Client: The target is CopZ, a copper chaperone from Bacillaceae: MELTLEVNGMSCEKCRESVKDALQTLEGVHGVEVLLESGKVHIAYDEAYVSKGLMKEAVRAQGYEAVG

The starting binder is an antibody Fv: VH: QVQLLESGGKLVKPGGSLRLSCAASGFTFSDYYMIWIRQAPGKGLEWISYINRGGNLTIYADSLMGRFTISRDNAKNSLYLQMNSLRTEDTAVYYCARRGPPSFDSSGNYSFDVHWGQGTLVTVSS VL: DIVMTQSPLSLPVTPGEPASISCRSSQSLVTVVGLNQLEWYLQKPGQSPQLLIYLASNRASGVPDRFSGSGSGTDFTLKISRVEAEDAGVYYCMQSYSDHDTFGGGTKVEIK

The predicted pose of the binder on its target:
């Protein structure tokens, strides 16, 4: 499964790293790519292990808001 | 038990170079961001550098003026700071610290911590 | 860089009395979801710094509940409800909002 989230508030390099790592530590997430300057995050995942809701929650815990 | 042990601090002359090491044990080193912080004698704390988990993103304080390089070797559980063109104002105790991204436990509890090493003294003097 | 200004610079305290330390940032530290990326550290005499508070108000593991952090945006406070002798040391605030972390100048707490 593939998902693209728009993530608001990732204005710094460390910010994008924290979002990427928070998503990658979720069981079922196989790949995460943060697109420069657009605030878009591409996620490859196994829906049997992880939901869109949990991925959004992980992003929010880093201080940012995911839409999509 | 989490341990970070800095080494390599010594007396060097201005213009010289020095490599600091930070040996990690008691945790999965590759899961953590690493930072260097320094403290000049009798002064406050100054963050100087950051490296991400994989070692492919590095960030430096502007005050270093490109003279220092942070690196890590995850296979050796080691963090490094290469310091070049040393100046008297670089005299400080240098700390490494691990900084984890926040995580959730199985009950949804948020956790975060920062663990500092003991520090190693670098003296830059003629 | 974000400038962090602490006050007071020195704080003599009688054991059992409360203490309050102020930290101000040159720009807001609050994220779009309301998280304040502000930390408090204590450096006891002869020791490495230790984390006390993260996200402005959350106590780190093992930190006694007499320590509390508050504030949002640009103004933050660390309070110690009843100071003990082991609380002596230098307290630093630090922002992690930007790529360049910055510390306040420190507040030295002395036991009288």

Where does it sit?

Consultant: Across two helices, one bearing Glu13, Lys14, Glu17 and Asp21, the other Glu57, Ala61 and Gln62, and over nearby loops carrying Cys12, Gly63 and Tyr64. Numbering is sequential along each chain, with H: for heavy, L: for light and no prefix for the target. All structures and binding effects here are predictions, not laboratory measurements. Each candidate is compared with the parent sequence, the best design so far.

Client: Does L:D99M bring about stronger binding than the parent's?

Consultant: No, predicted binding weakens sharply. L:Asp99 in CDR-L3 lies against Cys12 and Glu13 and hydrogen-bonds to the backbone of Glu13 and Lys14. Methionine yields no reliable pose. It removes a like charge near Glu13, but those side-chain hydrogen bonds probably matter more.

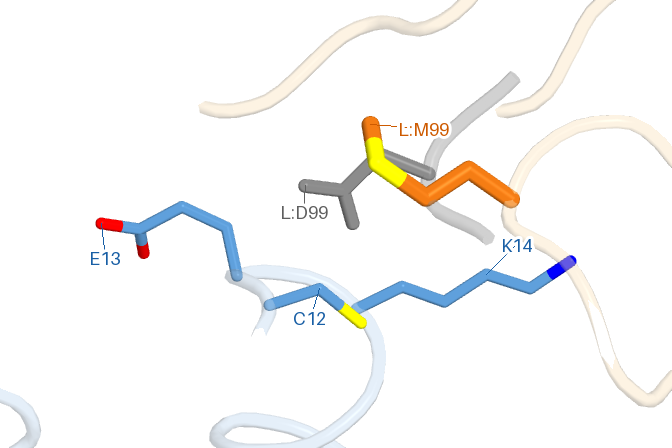
L:D99M beside Cys12, Glu13 and Lys14, with the old side chain gray, the new one orange and target residues blue. Here and below, any dashes link polar atoms that lie close in one sampled model; only those that persist from model to model count as bonds in the text.

Client: Does H:I59V leave binding unchanged?

Consultant: No, modelled binding drops steeply. H:Ile59 in CDR-H2 rests on Lys14, and with valine the antibody cannot be placed with confidence. One carbon fewer may leave that lysine's hydrocarbon stem poorly covered.

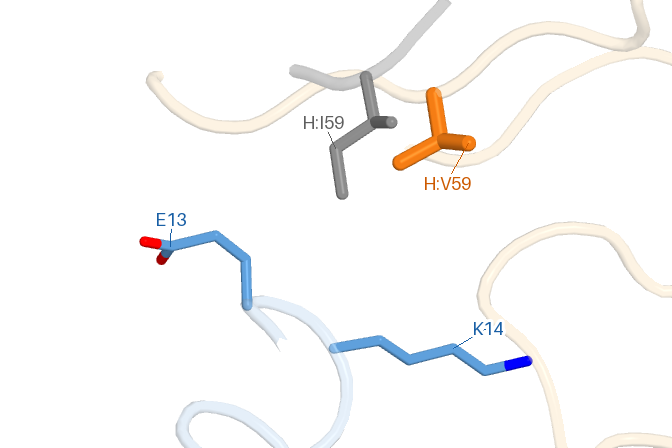
H:I59V with Glu13 and Lys14.

Client: Does the H:R53Y variant hold the target more tightly?

Consultant: Seemingly not; its predicted grip loosens greatly. H:Arg53 in CDR-H2 leans on Asp21 and forms a salt bridge with it. Tyrosine has no positive charge to offer, which plausibly explains why no dependable complex emerges.

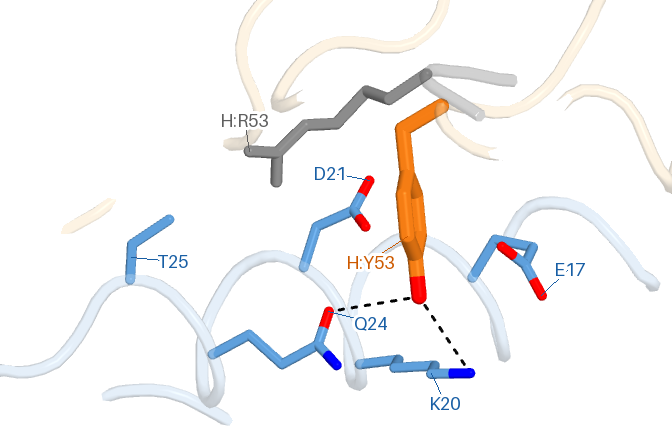
H:R53Y near Glu17, Asp21 and Thr25.

Client: Does H:Y33I strengthen binding?

Consultant: No; computed binding roughly matches the parent's, so the parent stays. H:Tyr33 in CDR-H1 touches Asp21 and hydrogen-bonds to it and to the Glu17 backbone. Isoleucine keeps only the nonpolar contact with Asp21, suggesting those bonds add little here.

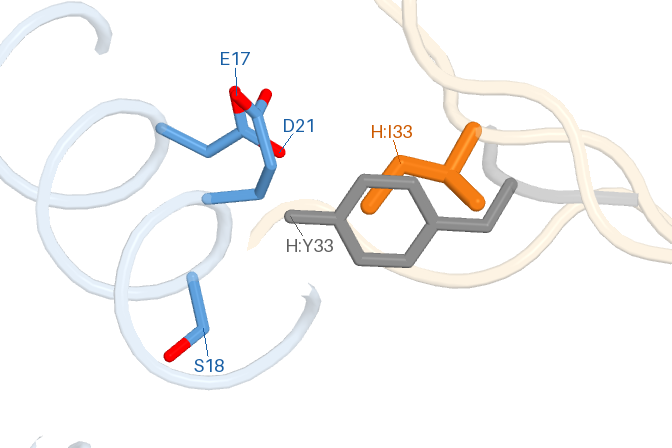
H:Y33I with Glu17, Ser18 and Asp21.

Client: Is binding unaffected by L:L35D?

Consultant: Yes, essentially, in the prediction. L:Leu35 in CDR-L1 sits against Gly63, whereas aspartate just grazes Arg60, Ala61 and Gly63. Elsewhere, H:Phe104 picks up Leu54. The position appears tolerant, but the mutation is not kept.

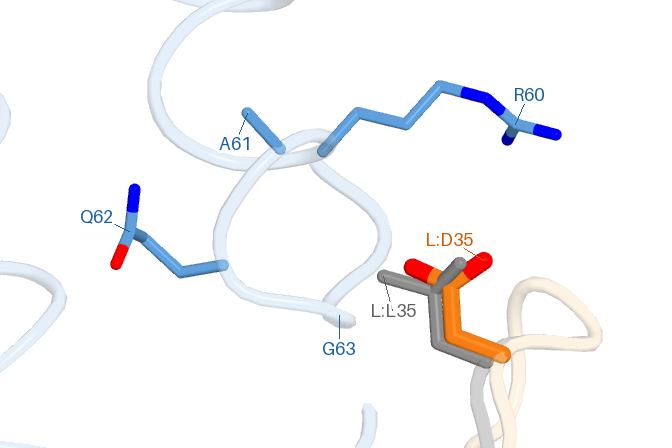
L:L35D alongside Arg60, Ala61, Gln62 and Gly63.

Client: Does the L:D101L variant hold on more firmly?

Consultant: Apparently not; its modelled hold is far weaker. L:Asp101 in CDR-L3 makes a salt bridge with Lys14, and the leucine variant has no trustworthy pose. That lysine probably needs an opposite charge at its tip.

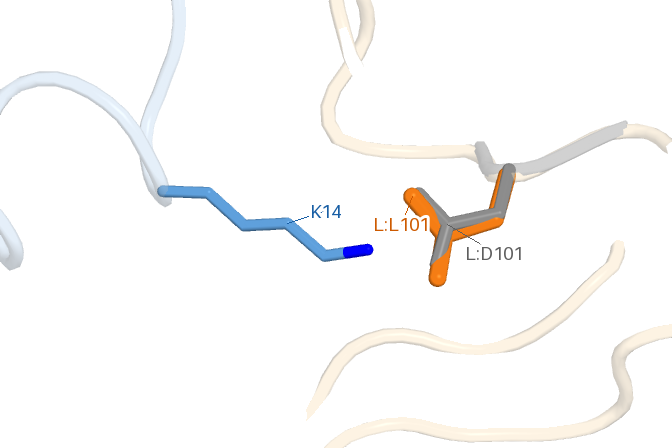
L:D101L overlaid on the parent's pose, with Lys14.

Client: Does H:L57E give stronger binding?

Consultant: No, binding is expected to be much weaker. H:Leu57 in CDR-H2 nestles against Glu13 and Glu17. Glutamate would put another negative charge beside them, a likely reason the binding mode becomes uncertain.

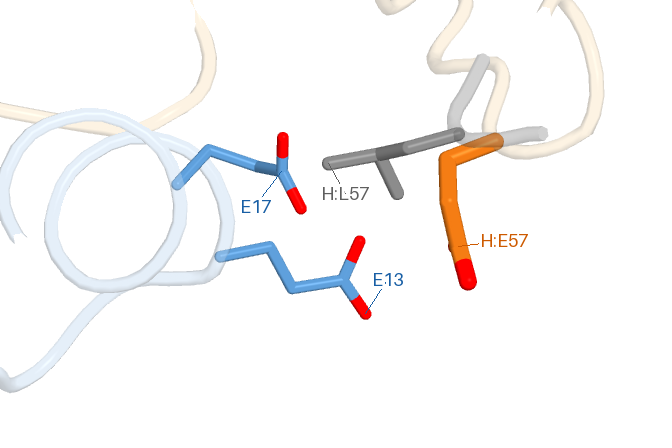
H:L57E laid onto the parent's pose, with Glu13 and Glu17.

Client: Does H:L57A leave binding as it is?

Consultant: No, predicted binding falls a long way, again without a credible pose. Alanine brings no charge, so repulsion cannot be the whole story at this position. Leucine's bulk against the two glutamates' stems seems to count.

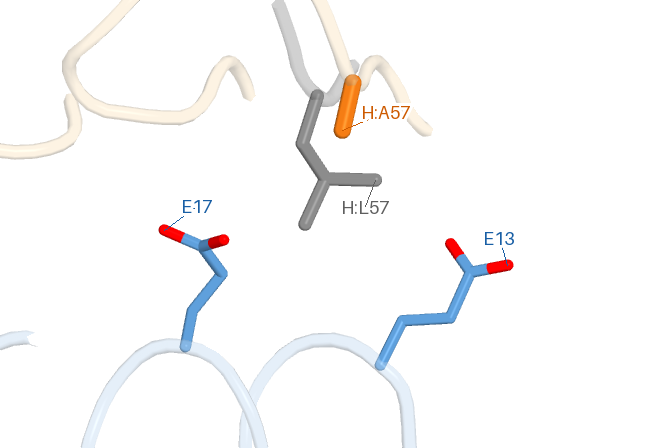
H:L57A superposed on the parent's pose, with Glu13 and Glu17.

Client: Does the H:Y50N variant grip more tightly?

Consultant: Seemingly not; its computed grip slackens severely. H:Tyr50 in CDR-H2 lies against Lys14, while asparagine leaves the docking unresolved. A small polar group presumably cannot replace the broad face of a ring.

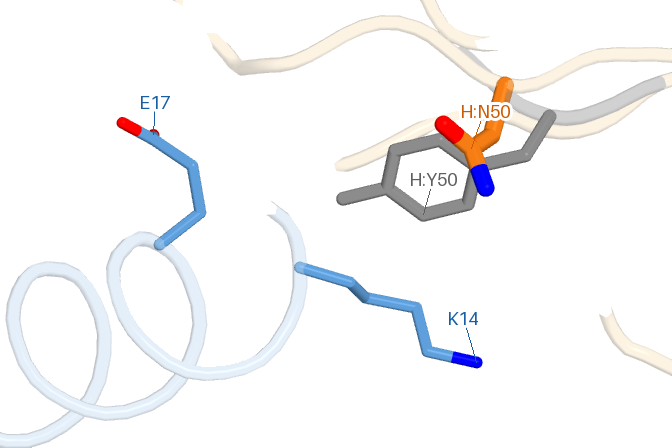
H:Y50N with Lys14 and Glu17.

Client: Does H:R53W produce stronger binding?

Consultant: No, modelled binding is far poorer, with no convincing arrangement of the partners. Like tyrosine, tryptophan offers surface but cannot reproduce arginine's salt bridge to Asp21. Both results point to a need for charge, though the rings may also fit badly.

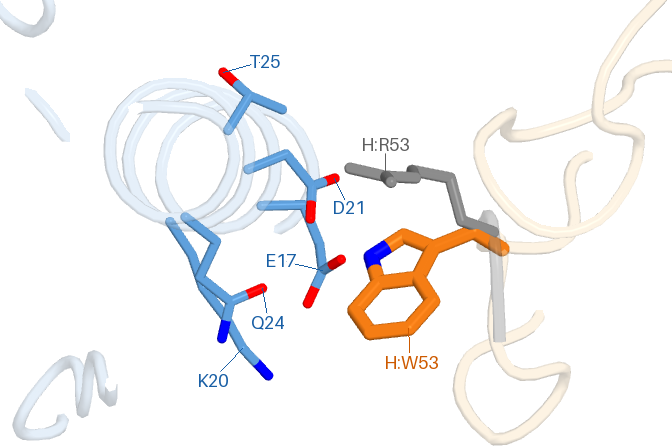
H:R53W set onto the parent's pose, near Glu17, Asp21 and Thr25.

Client: Does H:F104L leave binding unchanged?

Consultant: Yes, predicted binding is about the same. H:Phe104 in CDR-H3 contacts Ala61, and leucine reaches both Ala61 and Glu57. H:Arg53 gains a hydrogen bond to the Asp21 backbone, and the H:Pro102 backbone gains one to Gln62. These bring no clear benefit, so the parent stands.

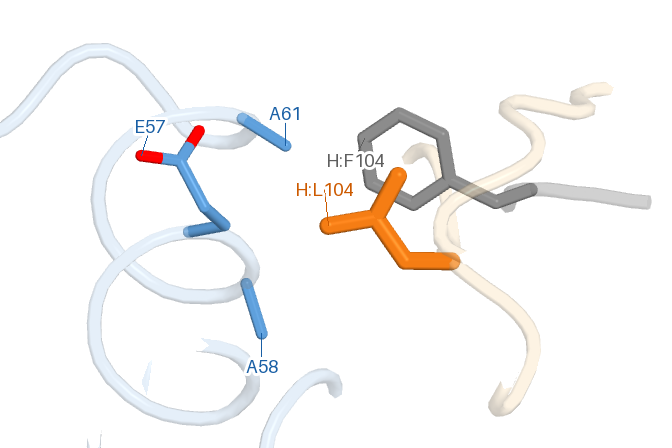
H:F104L with Glu57, Ala58 and Ala61.

Client: Does the H:L57V variant cling more tightly?

Consultant: It seems not; its expected grip loosens, though less than with alanine. Valine still meets Glu13 and Glu17, as leucine does. The order of leucine, valine and alanine suggests that binding declines as this nonpolar side chain shrinks.

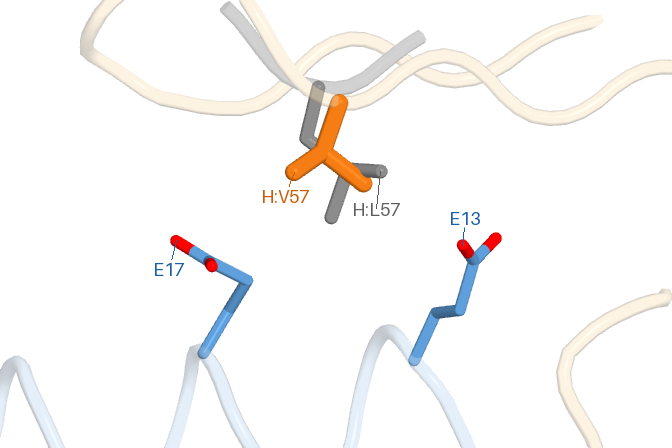
H:L57V with Glu13 and Glu17.

Client: Does H:Y50Q make binding stronger?

Consultant: No, computed binding weakens greatly, and no pose is well supported. Glutamine is longer than asparagine yet fares similarly, so tyrosine's contact with Lys14 probably depends on its flat ring as well as its reach.

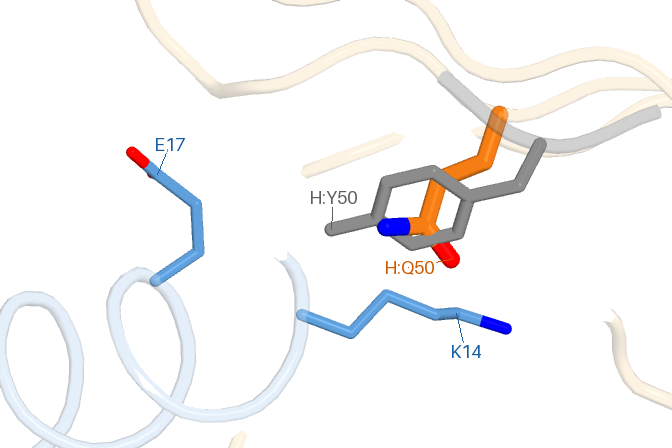
H:Y50Q with Lys14 and Glu17.

Client: Does binding stay the same with H:Y110I?

Consultant: No, predicted binding goes up. H:Tyr110 in CDR-H3 rests on Ala61, and so does isoleucine. Nearby, the H:Pro102 backbone gains a hydrogen bond to Gln62, and H:Phe104 reaches Leu54. The smaller side chain may let the loop settle better against this helix. This candidate becomes the parent sequence.

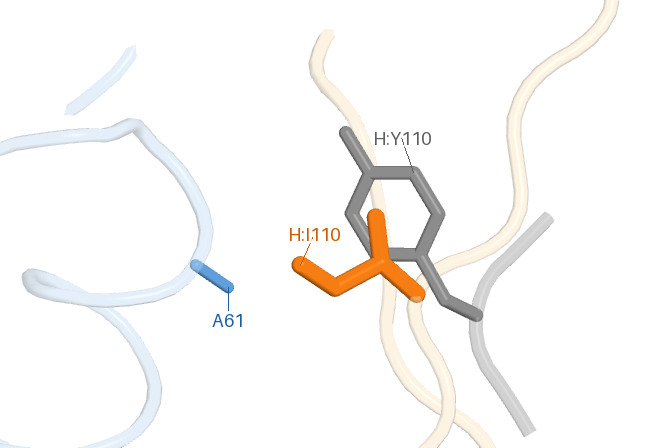
H:Y110I with Ala61.

Client: On this new parent, does H:F104L tighten the hold?

Consultant: Seemingly yes; the modelled grip is firmer, and the mutation is kept. Here phenylalanine touches Leu54, Glu57, Ala58 and Ala61, but leucine only Glu57. H:Arg53 gains a hydrogen bond to Thr25 and H:Pro101 meets Ala22, while H:Tyr33 loses its contacts with Glu17 and Asp21. That exchange does not obviously explain the gain. Since the same mutation is neutral beside H:Tyr110, its value appears to depend on H:Ile110.

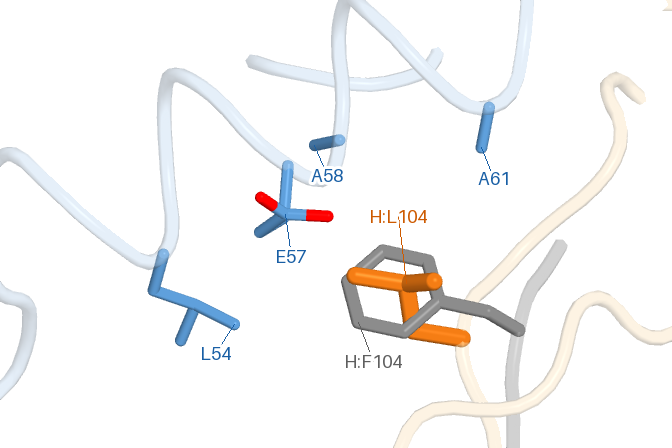
H:F104L with Leu54, Glu57, Ala58 and Ala61.

Client: Does L:Y97Q bring stronger binding?

Consultant: Yes, stronger binding is predicted, and it joins the parent sequence. At this CDR-L3 position, tyrosine and glutamine alike merely brush Cys12 and Cys15. H:Tyr33 now lies against Glu17 and hydrogen-bonds to the backbone of Glu17 and Ser18, while H:Pro101 leaves Ala22. The benefit may be indirect, through a shift in how the antibody sits.

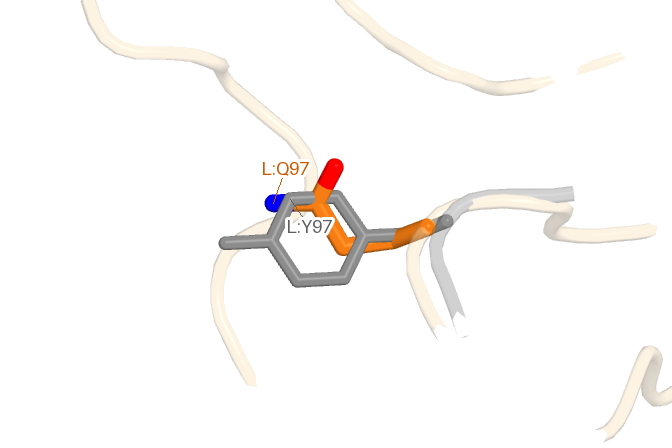
Close-up of L:Y97Q, with no target residue near enough to draw.

Client: Does H:I110F leave binding unchanged?

Consultant: No, computed binding goes down, so isoleucine stays. Phenylalanine still contacts Ala61, and L:Leu35 gains contact with Gly63, so the contacts alone do not account for the decline. Isoleucine outperforms both aromatic residues here, hinting that a compact, branched side chain fits better.

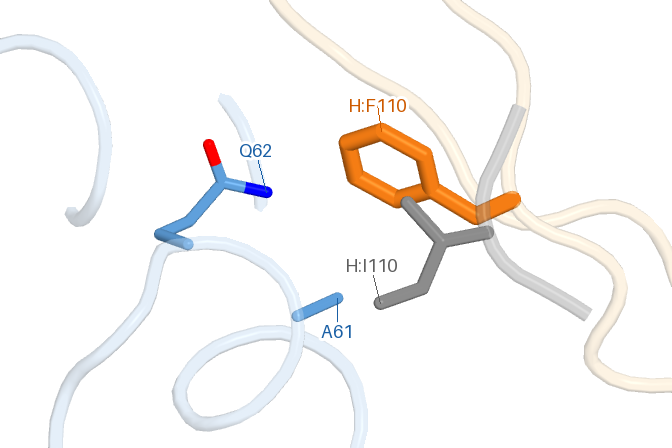
H:I110F with Ala61 and Gln62.

Client: Which design is best overall?

Consultant: The one carrying H:Y110I, H:F104L and L:Y97Q. It is predicted to bind far better than the start, with a confidently modelled interface: VH: QVQLLESGGKLVKPGGSLRLSCAASGFTFSDYYMIWIRQAPGKGLEWISYINRGGNLTIYADSLMGRFTISRDNAKNSLYLQMNSLRTEDTAVYYCARRGPPSLDSSGNISFDVHWGQGTLVTVSS VL: DIVMTQSPLSLPVTPGEPASISCRSSQSLVTVVGLNQLEWYLQKPGQSPQLLIYLASNRASGVPDRFSGSGSGTDFTLKISRVEAEDAGVYYCMQSQSDHDTFGGGTKVEIK

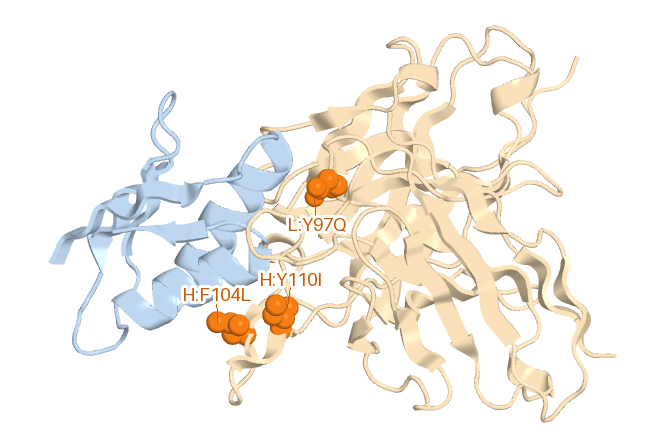
The whole final complex, with the target pale blue, the binder pale orange and side chains that differ from the start as orange spheres.

Client: What does this target want from a binder?

Consultant: The predictions favor preserving the partners of the charged helix. Lys14 takes an acid at L:Asp101, a ring at H:Tyr50 and a full-length aliphatic side chain at H:Ile59. L:Asp99 supplies hydrogen bonds to the backbone of Glu13 and Lys14, H:Leu57 covers Glu13 and Glu17, and H:Arg53 pairs with Asp21. They argue against removing these charges, shrinking these nonpolar side chains or placing an acid beside the glutamates.

Along the other helix, they favor aliphatic over aromatic side chains: H:Ile110 on Ala61 and, with that in place, H:Leu104 by Glu57 and Ala58. Glutamine is preferred to tyrosine at L:97, at the edge of the site. H:33 and L:35 each tolerate the one substitution examined, while the contacts of L:Thr31, L:Val32 and L:Val33 around Gly63 and Tyr64 remain untested.